Engineer: Which surface of the target does this antibody Fv cover?

Analyst: It covers a patch of helices and neighbouring loops on a phenylacetic acid degradation protein, with acidic, basic and uncharged side chains close together.

Engineer: The target sequence is: MNKNTQVENVDESLTEAEFSSVIEALKQAIDPEMGVSVQDLGLIYSLQIVKKDKKRPLHVLMALTLLGCPLTAELQTIVEDAIMTYSDFTNVLVQIDPTIVWDPNRISRLARISLGIS

The starting heavy-chain and light-chain sequences are: VH: EVQLVQSGAEVKKPGSSVKVSCKASGGTYKNYAISWVRQAPGQGLEWMGVIFFVSGSPNYAQKFQGRVTITADESTSTAYMELSSLRSEDTAVYYCARRKDDGYDFGYWGQGTLVTVSS VL: NFMLTQPHSVSESPGKTVTISCTRSSGSIDDNYVQWYQQRPGSAPTTVIYEDNKRPSGVPDRFSGSIDSSSNSASLTISGLKTEDEADYYCQSYDSDTDARVFGGGTKLTVL

Predicted complex (target, then binder):
Amino acid sequence: MNKNTQVENVDESLTEAEFSSVIEALKQAIDPEMGVSVQDLGLIYSLQIVKKDKKRPLHVLMALTLLGCPLTAELQTIVEDAIMTYSDFTNVLVQIDPTIVWDPNRISRLARISLGIS
Amino acid sequence: EVQLVQSGAEVKKPGSSVKVSCKASGGTYKNYAISWVRQAPGQGLEWMGVIFFVSGSPNYAQKFQGRVTITADESTSTAYMELSSLRSEDTAVYYCARRKDDGYDFGYWGQGTLVTVSS
Amino acid sequence: NFMLTQPHSVSESPGKTVTISCTRSSGSIDDNYVQWYQQRPGSAPTTVIYEDNKRPSGVPDRFSGSIDSSSNSASLTISGLKTEDEADYYCQSYDSDTDARVFGGGTKLTVL
């Protein structure tokens, strides 16, 4: 059962099964400095399949943490690898948008406990 | 190499249900989706649905919506397909299948499970 | 929500070339990749073409796949036909609107 409403399924381009599989895959993409997945940190803002491209690229929109500056390539690779390992997508495009102001309220309850945040 | 091993043949009466298992083993890549495909005697291949192991979320072909239930147990790497309200036209070989690591569909197939529905 | 139509049967002599068609009923054949499977009697299918025109390792180069956008179809071509090529052949594509996998009706290839 998918309970995450913070990640937008753009144009409802993913089916419920696809969306759930990607959300669970993103819980495997651990931010190496925080020790918490990018999904639990609330860094993932939207998912979209480009349906007119037969490679079915999955576009992933994510923000940086308040501390993130030169991690971009490493974090993109971690996210791409997790999605390709744990879902049926083979073409993943991670876009980090520096104009998104990351909202720490998006951090999951379990991750808040793990990080010592109230 | 990846192997998909299915449960044995079954004989069922109309109106009953059947549950077929598919155990995955081997390979260098985690299971991420298992499809079920059936083939009636002398007929073509018919896709029934898919399940993603990591989420446990299925997607069903419209024809089987309401009669098919596909589940997965990640701890045993086993997928299950249950078909209810069986009719004689459900007599078929039922296959599980998954993609190969290089991204094309249905690169690995189970050996097939014959389900015979007869009065 | 489309169908893939194949001829019911084709036959040809050893050494010759056969082409099996796969026509998509609605929407464009170019929307998603087409795969081709071979099924010998009593066996599960095996992939002979994926992503329209690619061969898996171990599949001879006499097997080729192509797309014809104008006829909205895919084709499997087998040149230098051998008796072991006698099998059923299925095309398959993907309906991205429903996340469904769609098989063609299958073609019995007889090598005479």

What kind of evidence do we have?

Analyst: Structures and outcomes alike are computed rather than measured, with each substitution's effect inferred from a predicted interface. Numbering is sequential along each chain, without an antibody scheme.

Engineer: What's heavy-chain Y32N, in CDR-H1, likely to do to binding?

Analyst: The tyrosine only grazes target T85, S87 and D88. The substitution likely enhances binding, and this variant becomes the current lead. Asparagine makes no lasting contact, so the benefit may come from removing an awkward ring.

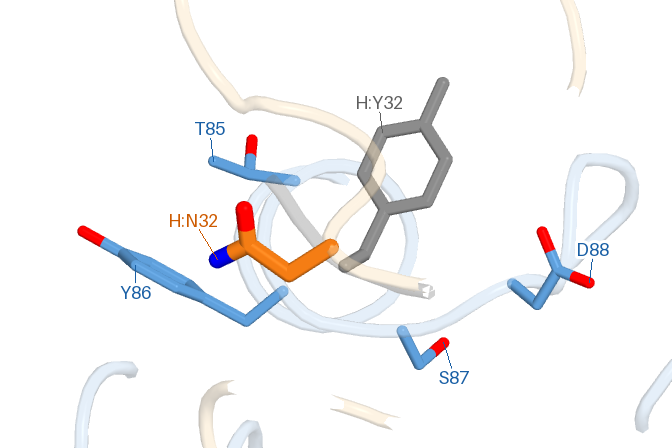
Heavy-chain Y32N, with the old side chain gray, the new one orange, and target T85, Y86, S87 and D88 blue. Each close-up shows one of several predicted models, with close polar atoms joined by dashes; a bond that most other predictions lack is treated as absent in the text.

Engineer: Does light-chain D99L, in CDR-L3, improve affinity?

Analyst: The aspartate rests against target T15 and E18, close to E18's negative charge. Predicted affinity improves greatly, making this the current lead. Leucine lies against target A17 and E18, probably replacing repulsion with nonpolar packing. The pose also shifts: heavy-chain F52 leaves target S21 and meets target Y86.

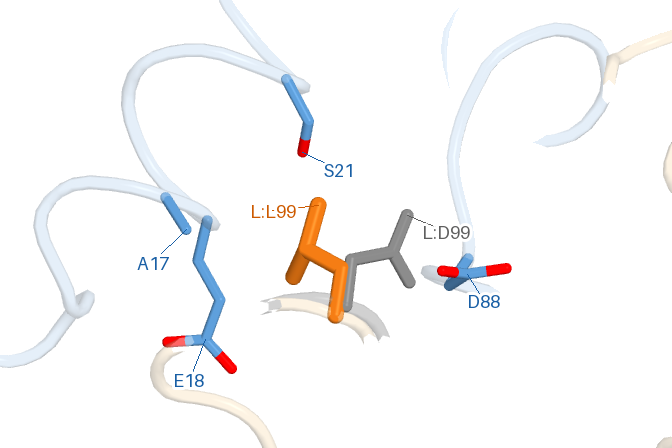
Light-chain D99L near target A17, E18, S21 and D88, with the old binder overlaid on the new pose.

Engineer: Do light-chain D31K and D52T together weaken or strengthen binding?

Analyst: Light-chain D31, in CDR-L1, brushes target K54 and R56, while light-chain D52, in CDR-L2, forms a salt bridge with target K54. Predicted binding weakens sharply, and no reliable pose emerges. Losing two acids and adding a lysine beside a basic loop may be responsible, but the two effects can't be separated.

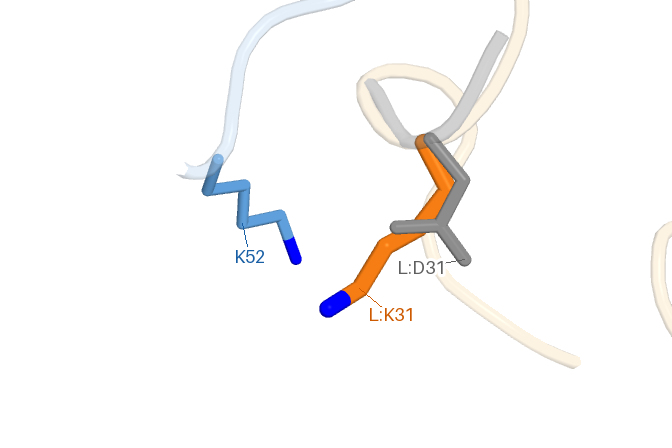
Light-chain D31K overlaid on the earlier pose, with target K52.

Engineer: What should we expect from light-chain N32Q?

Analyst: This CDR-L1 asparagine lightly touches target K54 and R56. Binding likely diminishes greatly. The variant has no dependable pose, and such faint contacts don't explain why one extra methylene costs so much.

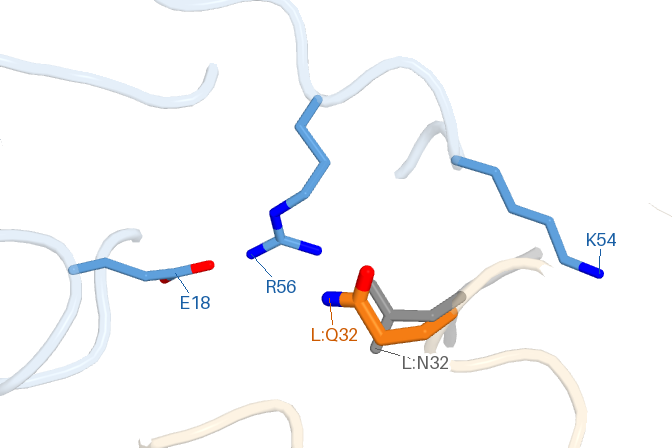
Light-chain N32Q overlaid on the earlier pose, with target E18, K54 and R56.

Engineer: Tell me whether heavy-chain F52W improves affinity.

Analyst: The phenylalanine, in CDR-H2, sits against target Y86 and S87. Predicted affinity holds about steady, so the current lead keeps phenylalanine. Tryptophan retains both contacts and reaches target D88, suggesting that either aromatic ring serves.

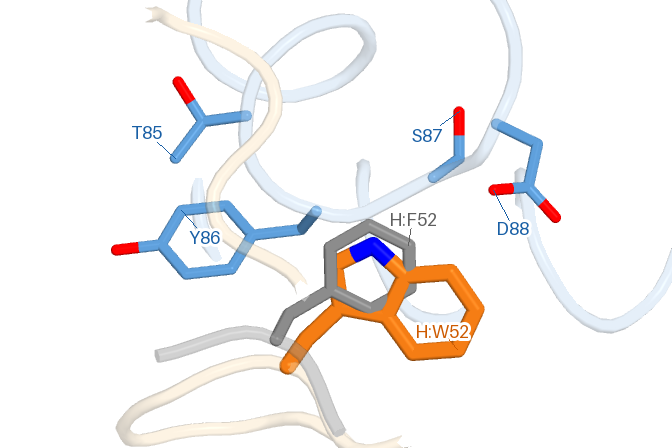
Heavy-chain F52W beside target T85, Y86, S87 and D88.

Engineer: Does light-chain S96D weaken or strengthen binding?

Analyst: This CDR-L3 serine hydrogen-bonds to target E18 and, through its backbone, to target T15. Modelled binding weakens severely, leaving the pose uncertain. A carboxylate beside target E18 would plausibly be repelled.

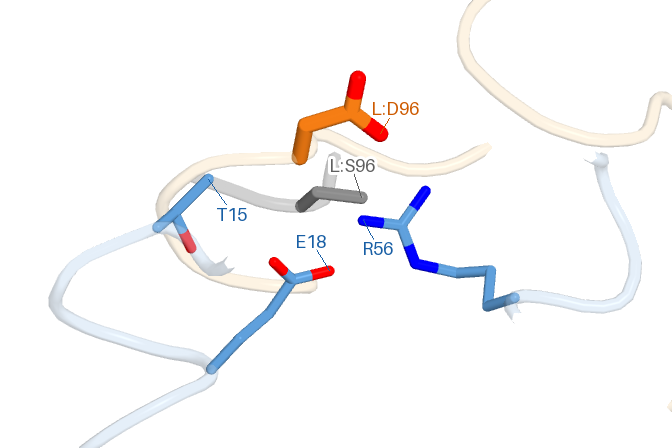
Light-chain S96D overlaid on the earlier pose, with target T15, E18 and R56.

Engineer: What's light-chain L99R likely to do?

Analyst: The leucine covers target A17 and E18. Binding likely falls steeply, and the binder can't be placed with confidence. Despite the nearby acid, this spot seems to suit compact nonpolar packing better than a long, charged side chain.

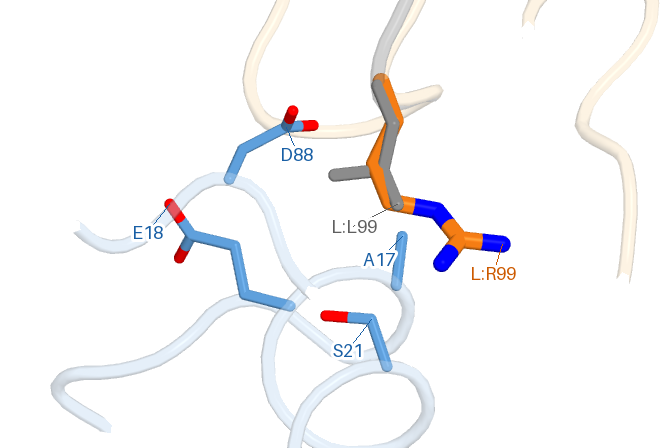
Light-chain L99R overlaid on the earlier pose, with target A17, E18, S21 and D88.

Engineer: Does pairing heavy-chain K30R with light-chain Y94R improve affinity?

Analyst: The CDR-H1 lysine forms a salt bridge with target D81, and the CDR-L3 tyrosine lies against target D88 and hydrogen-bonds to it. Predicted affinity drops sharply. Each arginine forms a salt bridge with the corresponding acid, but light-chain S96 loses its bond to target E18, and light-chain D52 its packing against target K54. Those losses may outweigh the added charge pair, though neither substitution can be blamed alone.

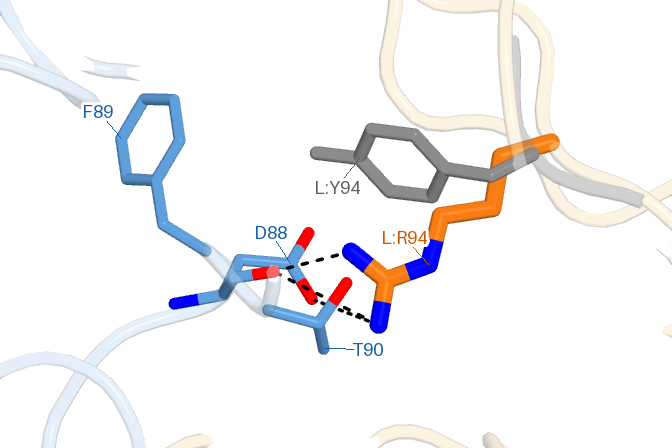
Light-chain Y94R near target D88, F89 and T90, with the old binder overlaid on the new pose.

Engineer: Is binding weaker or stronger with heavy-chain V54I?

Analyst: This CDR-H2 valine nestles against target Y86, and its backbone hydrogen-bonds to that residue. Computed binding is far weaker, with no trustworthy pose. The fit may be too close for an additional carbon.

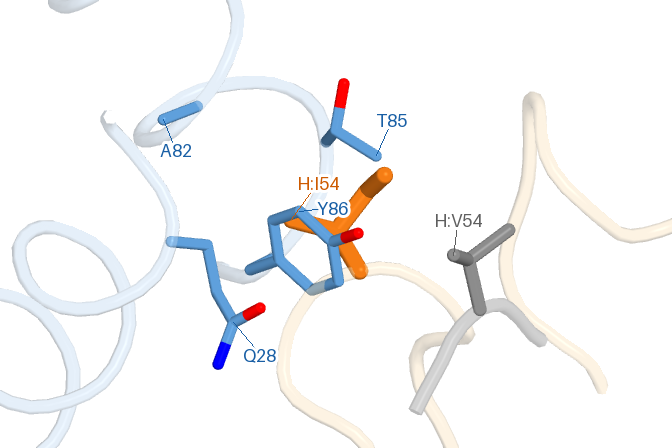
Heavy-chain V54I overlaid on the earlier pose, with target Q28, A82, T85 and Y86.

Engineer: What's the likely effect of light-chain S96T?

Analyst: The serine holds target T15 and E18 through hydrogen bonds. Binding likely diminishes greatly, and the pose is unresolved. Threonine keeps the hydroxyl, so its branching methyl may crowd the site or alter the loop.

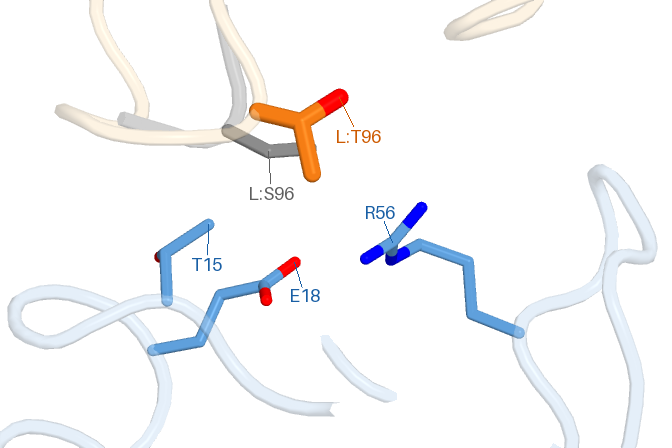
Light-chain S96T overlaid on the earlier pose, with target T15, E18 and R56.

Engineer: Do heavy-chain N32L and light-chain S96P together improve affinity?

Analyst: In the current lead, the asparagine just brushes target T85, and the serine bonds to target T15 and E18. Predicted affinity improves, and both substitutions enter the current lead.

Leucine packs against target T85 and Y86, with a backbone-to-backbone hydrogen bond to the former. Proline keeps the backbone bond to target T15 and trades the other bond for packing against target T15, E18 and R56. Heavy-chain N31, V54 and E74 also gain contacts with target S87, Q28 and Y86, respectively. Closer packing at both sites may explain the gain, but neither substitution is isolated.

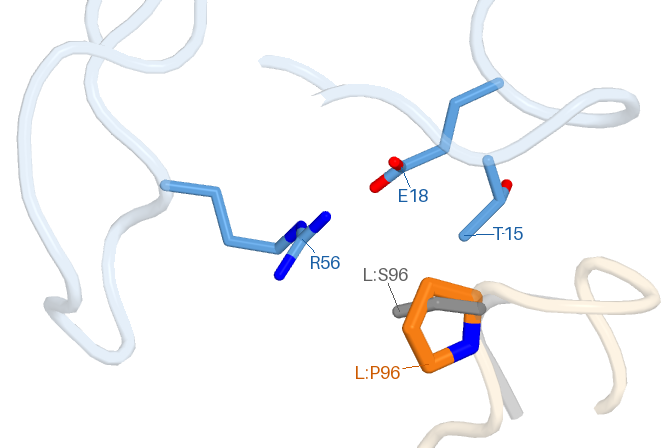
Light-chain S96P beside target T15, E18 and R56.

Engineer: Do light-chain L99P and A100S weaken or strengthen binding?

Analyst: The leucine contacts target A17 and E18, while the neighbouring alanine has no consistent target partner. Predicted binding weakens drastically, without a credible pose. Proline might distort CDR-L3 and forfeit leucine's packing, although the serine could contribute too.

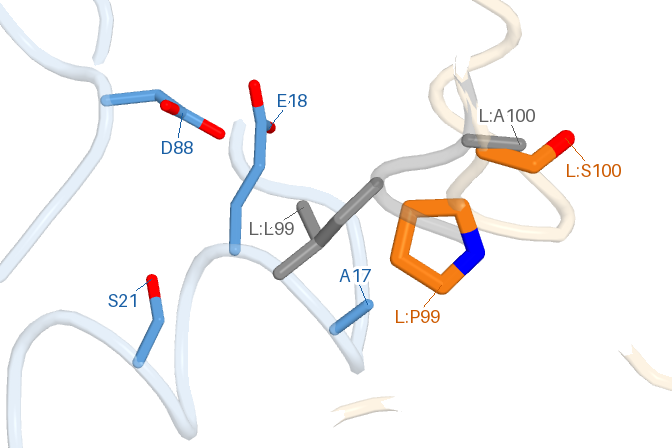
Light-chain L99P and A100S overlaid on the earlier pose, with target A17, E18, S21 and D88.

Engineer: What's light-chain N32Y likely to do?

Analyst: The asparagine now only skims target K54. The substitution likely diminishes binding. Tyrosine makes a backbone hydrogen bond to target K54 and leans on target R56, but light-chain P96 loses its own packing there. The ring may displace a more useful contact.

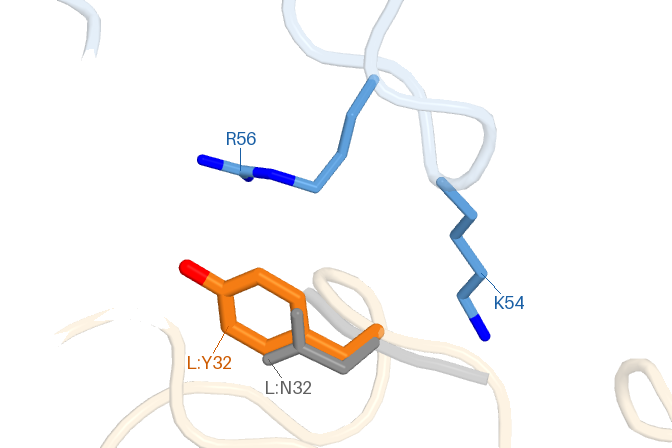
Light-chain N32Y beside target K54 and R56.

Engineer: Tell me whether light-chain Y33F with light-chain P96G improves affinity.

Analyst: The CDR-L1 tyrosine lies against target K54 and K55, and the proline against target T15, E18 and R56. Computed affinity drops steeply. Phenylalanine preserves the ring's contacts, but glycine retains only the backbone bond to target T15. Light-chain Y94 also lets go of target D88, while light-chain I29 and N32 gain backbone bonds to target K54. A looser CDR-L3 is a plausible cause, though the missing tyrosine hydroxyl may also matter.

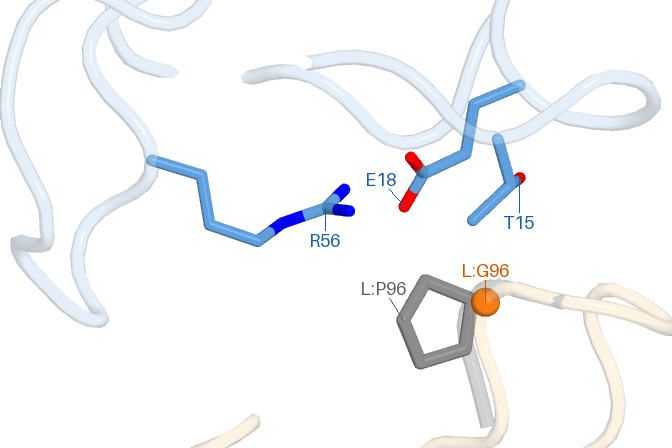
Light-chain P96G beside target T15, E18 and R56.

Engineer: Does light-chain L99N weaken or strengthen binding?

Analyst: The leucine spans target A17 and E18. Predicted binding weakens greatly. Asparagine touches target A17 and hydrogen-bonds to its backbone, but no longer packs against target E18. Heavy-chain N31 and L32 also lose their bonds to the target backbone. A polar bond apparently can't replace leucine's nonpolar surface.

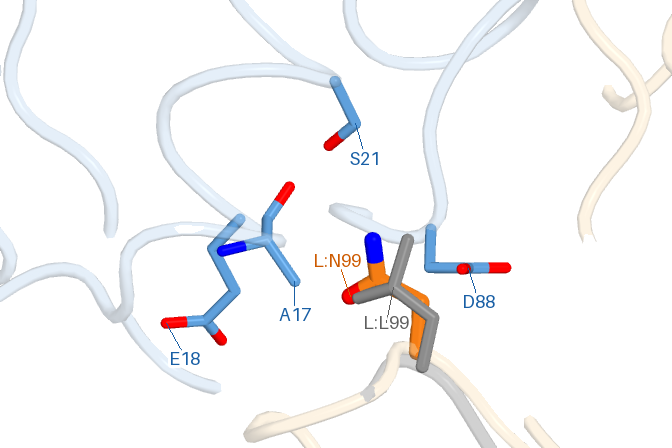
Light-chain L99N beside target A17, E18, S21 and D88.

Engineer: Which design comes out best overall?

Analyst: The one carrying heavy-chain Y32L, reached through asparagine, with light-chain S96P and D99L. Its interface is confidently modelled, and its predicted binding is far better than the starting design's.

Its sequences are: VH: EVQLVQSGAEVKKPGSSVKVSCKASGGTYKNLAISWVRQAPGQGLEWMGVIFFVSGSPNYAQKFQGRVTITADESTSTAYMELSSLRSEDTAVYYCARRKDDGYDFGYWGQGTLVTVSS VL: NFMLTQPHSVSESPGKTVTISCTRSSGSIDDNYVQWYQQRPGSAPTTVIYEDNKRPSGVPDRFSGSIDSSSNSASLTISGLKTEDEADYYCQSYDPDTLARVFGGGTKLTVL

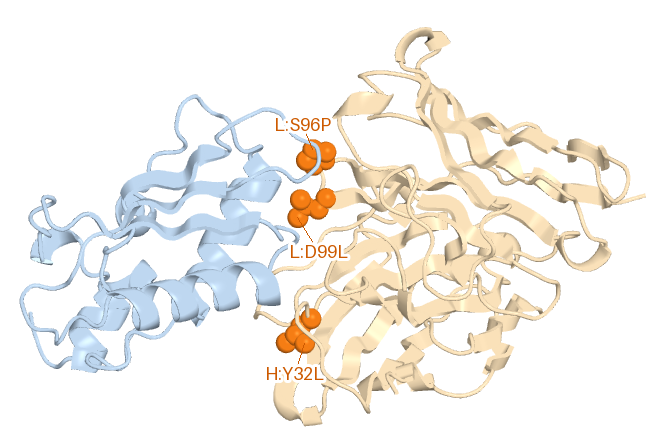
The whole final complex, with the target pale blue, the binder pale orange and side chains that differ from the start as orange spheres.

Engineer: What does this target want from a binder?

Analyst: The predictions favor nonpolar packing around target T15, A17 and E18. Leucine at light-chain 99 has the clearest support. Proline at light-chain 96 is supported jointly with leucine at heavy-chain 32, which covers target T85 and Y86. Around that target tyrosine, they also favor an aromatic ring at heavy-chain 52 and valine at heavy-chain 54.

Polar partners complete the modelled interface, though their individual contributions are untested. Heavy-chain R99 and light-chain R101 and Y94 hold target D88, while light-chain E51, D52 and Y33 meet target K54 and K55.

The predictions disfavor charged or polar replacements for light-chain L99, aspartate or threonine at light-chain 96, and larger side chains at light-chain 32 or heavy-chain 54. They also favor preserving existing packing over adding a hydrogen bond or salt bridge at its expense.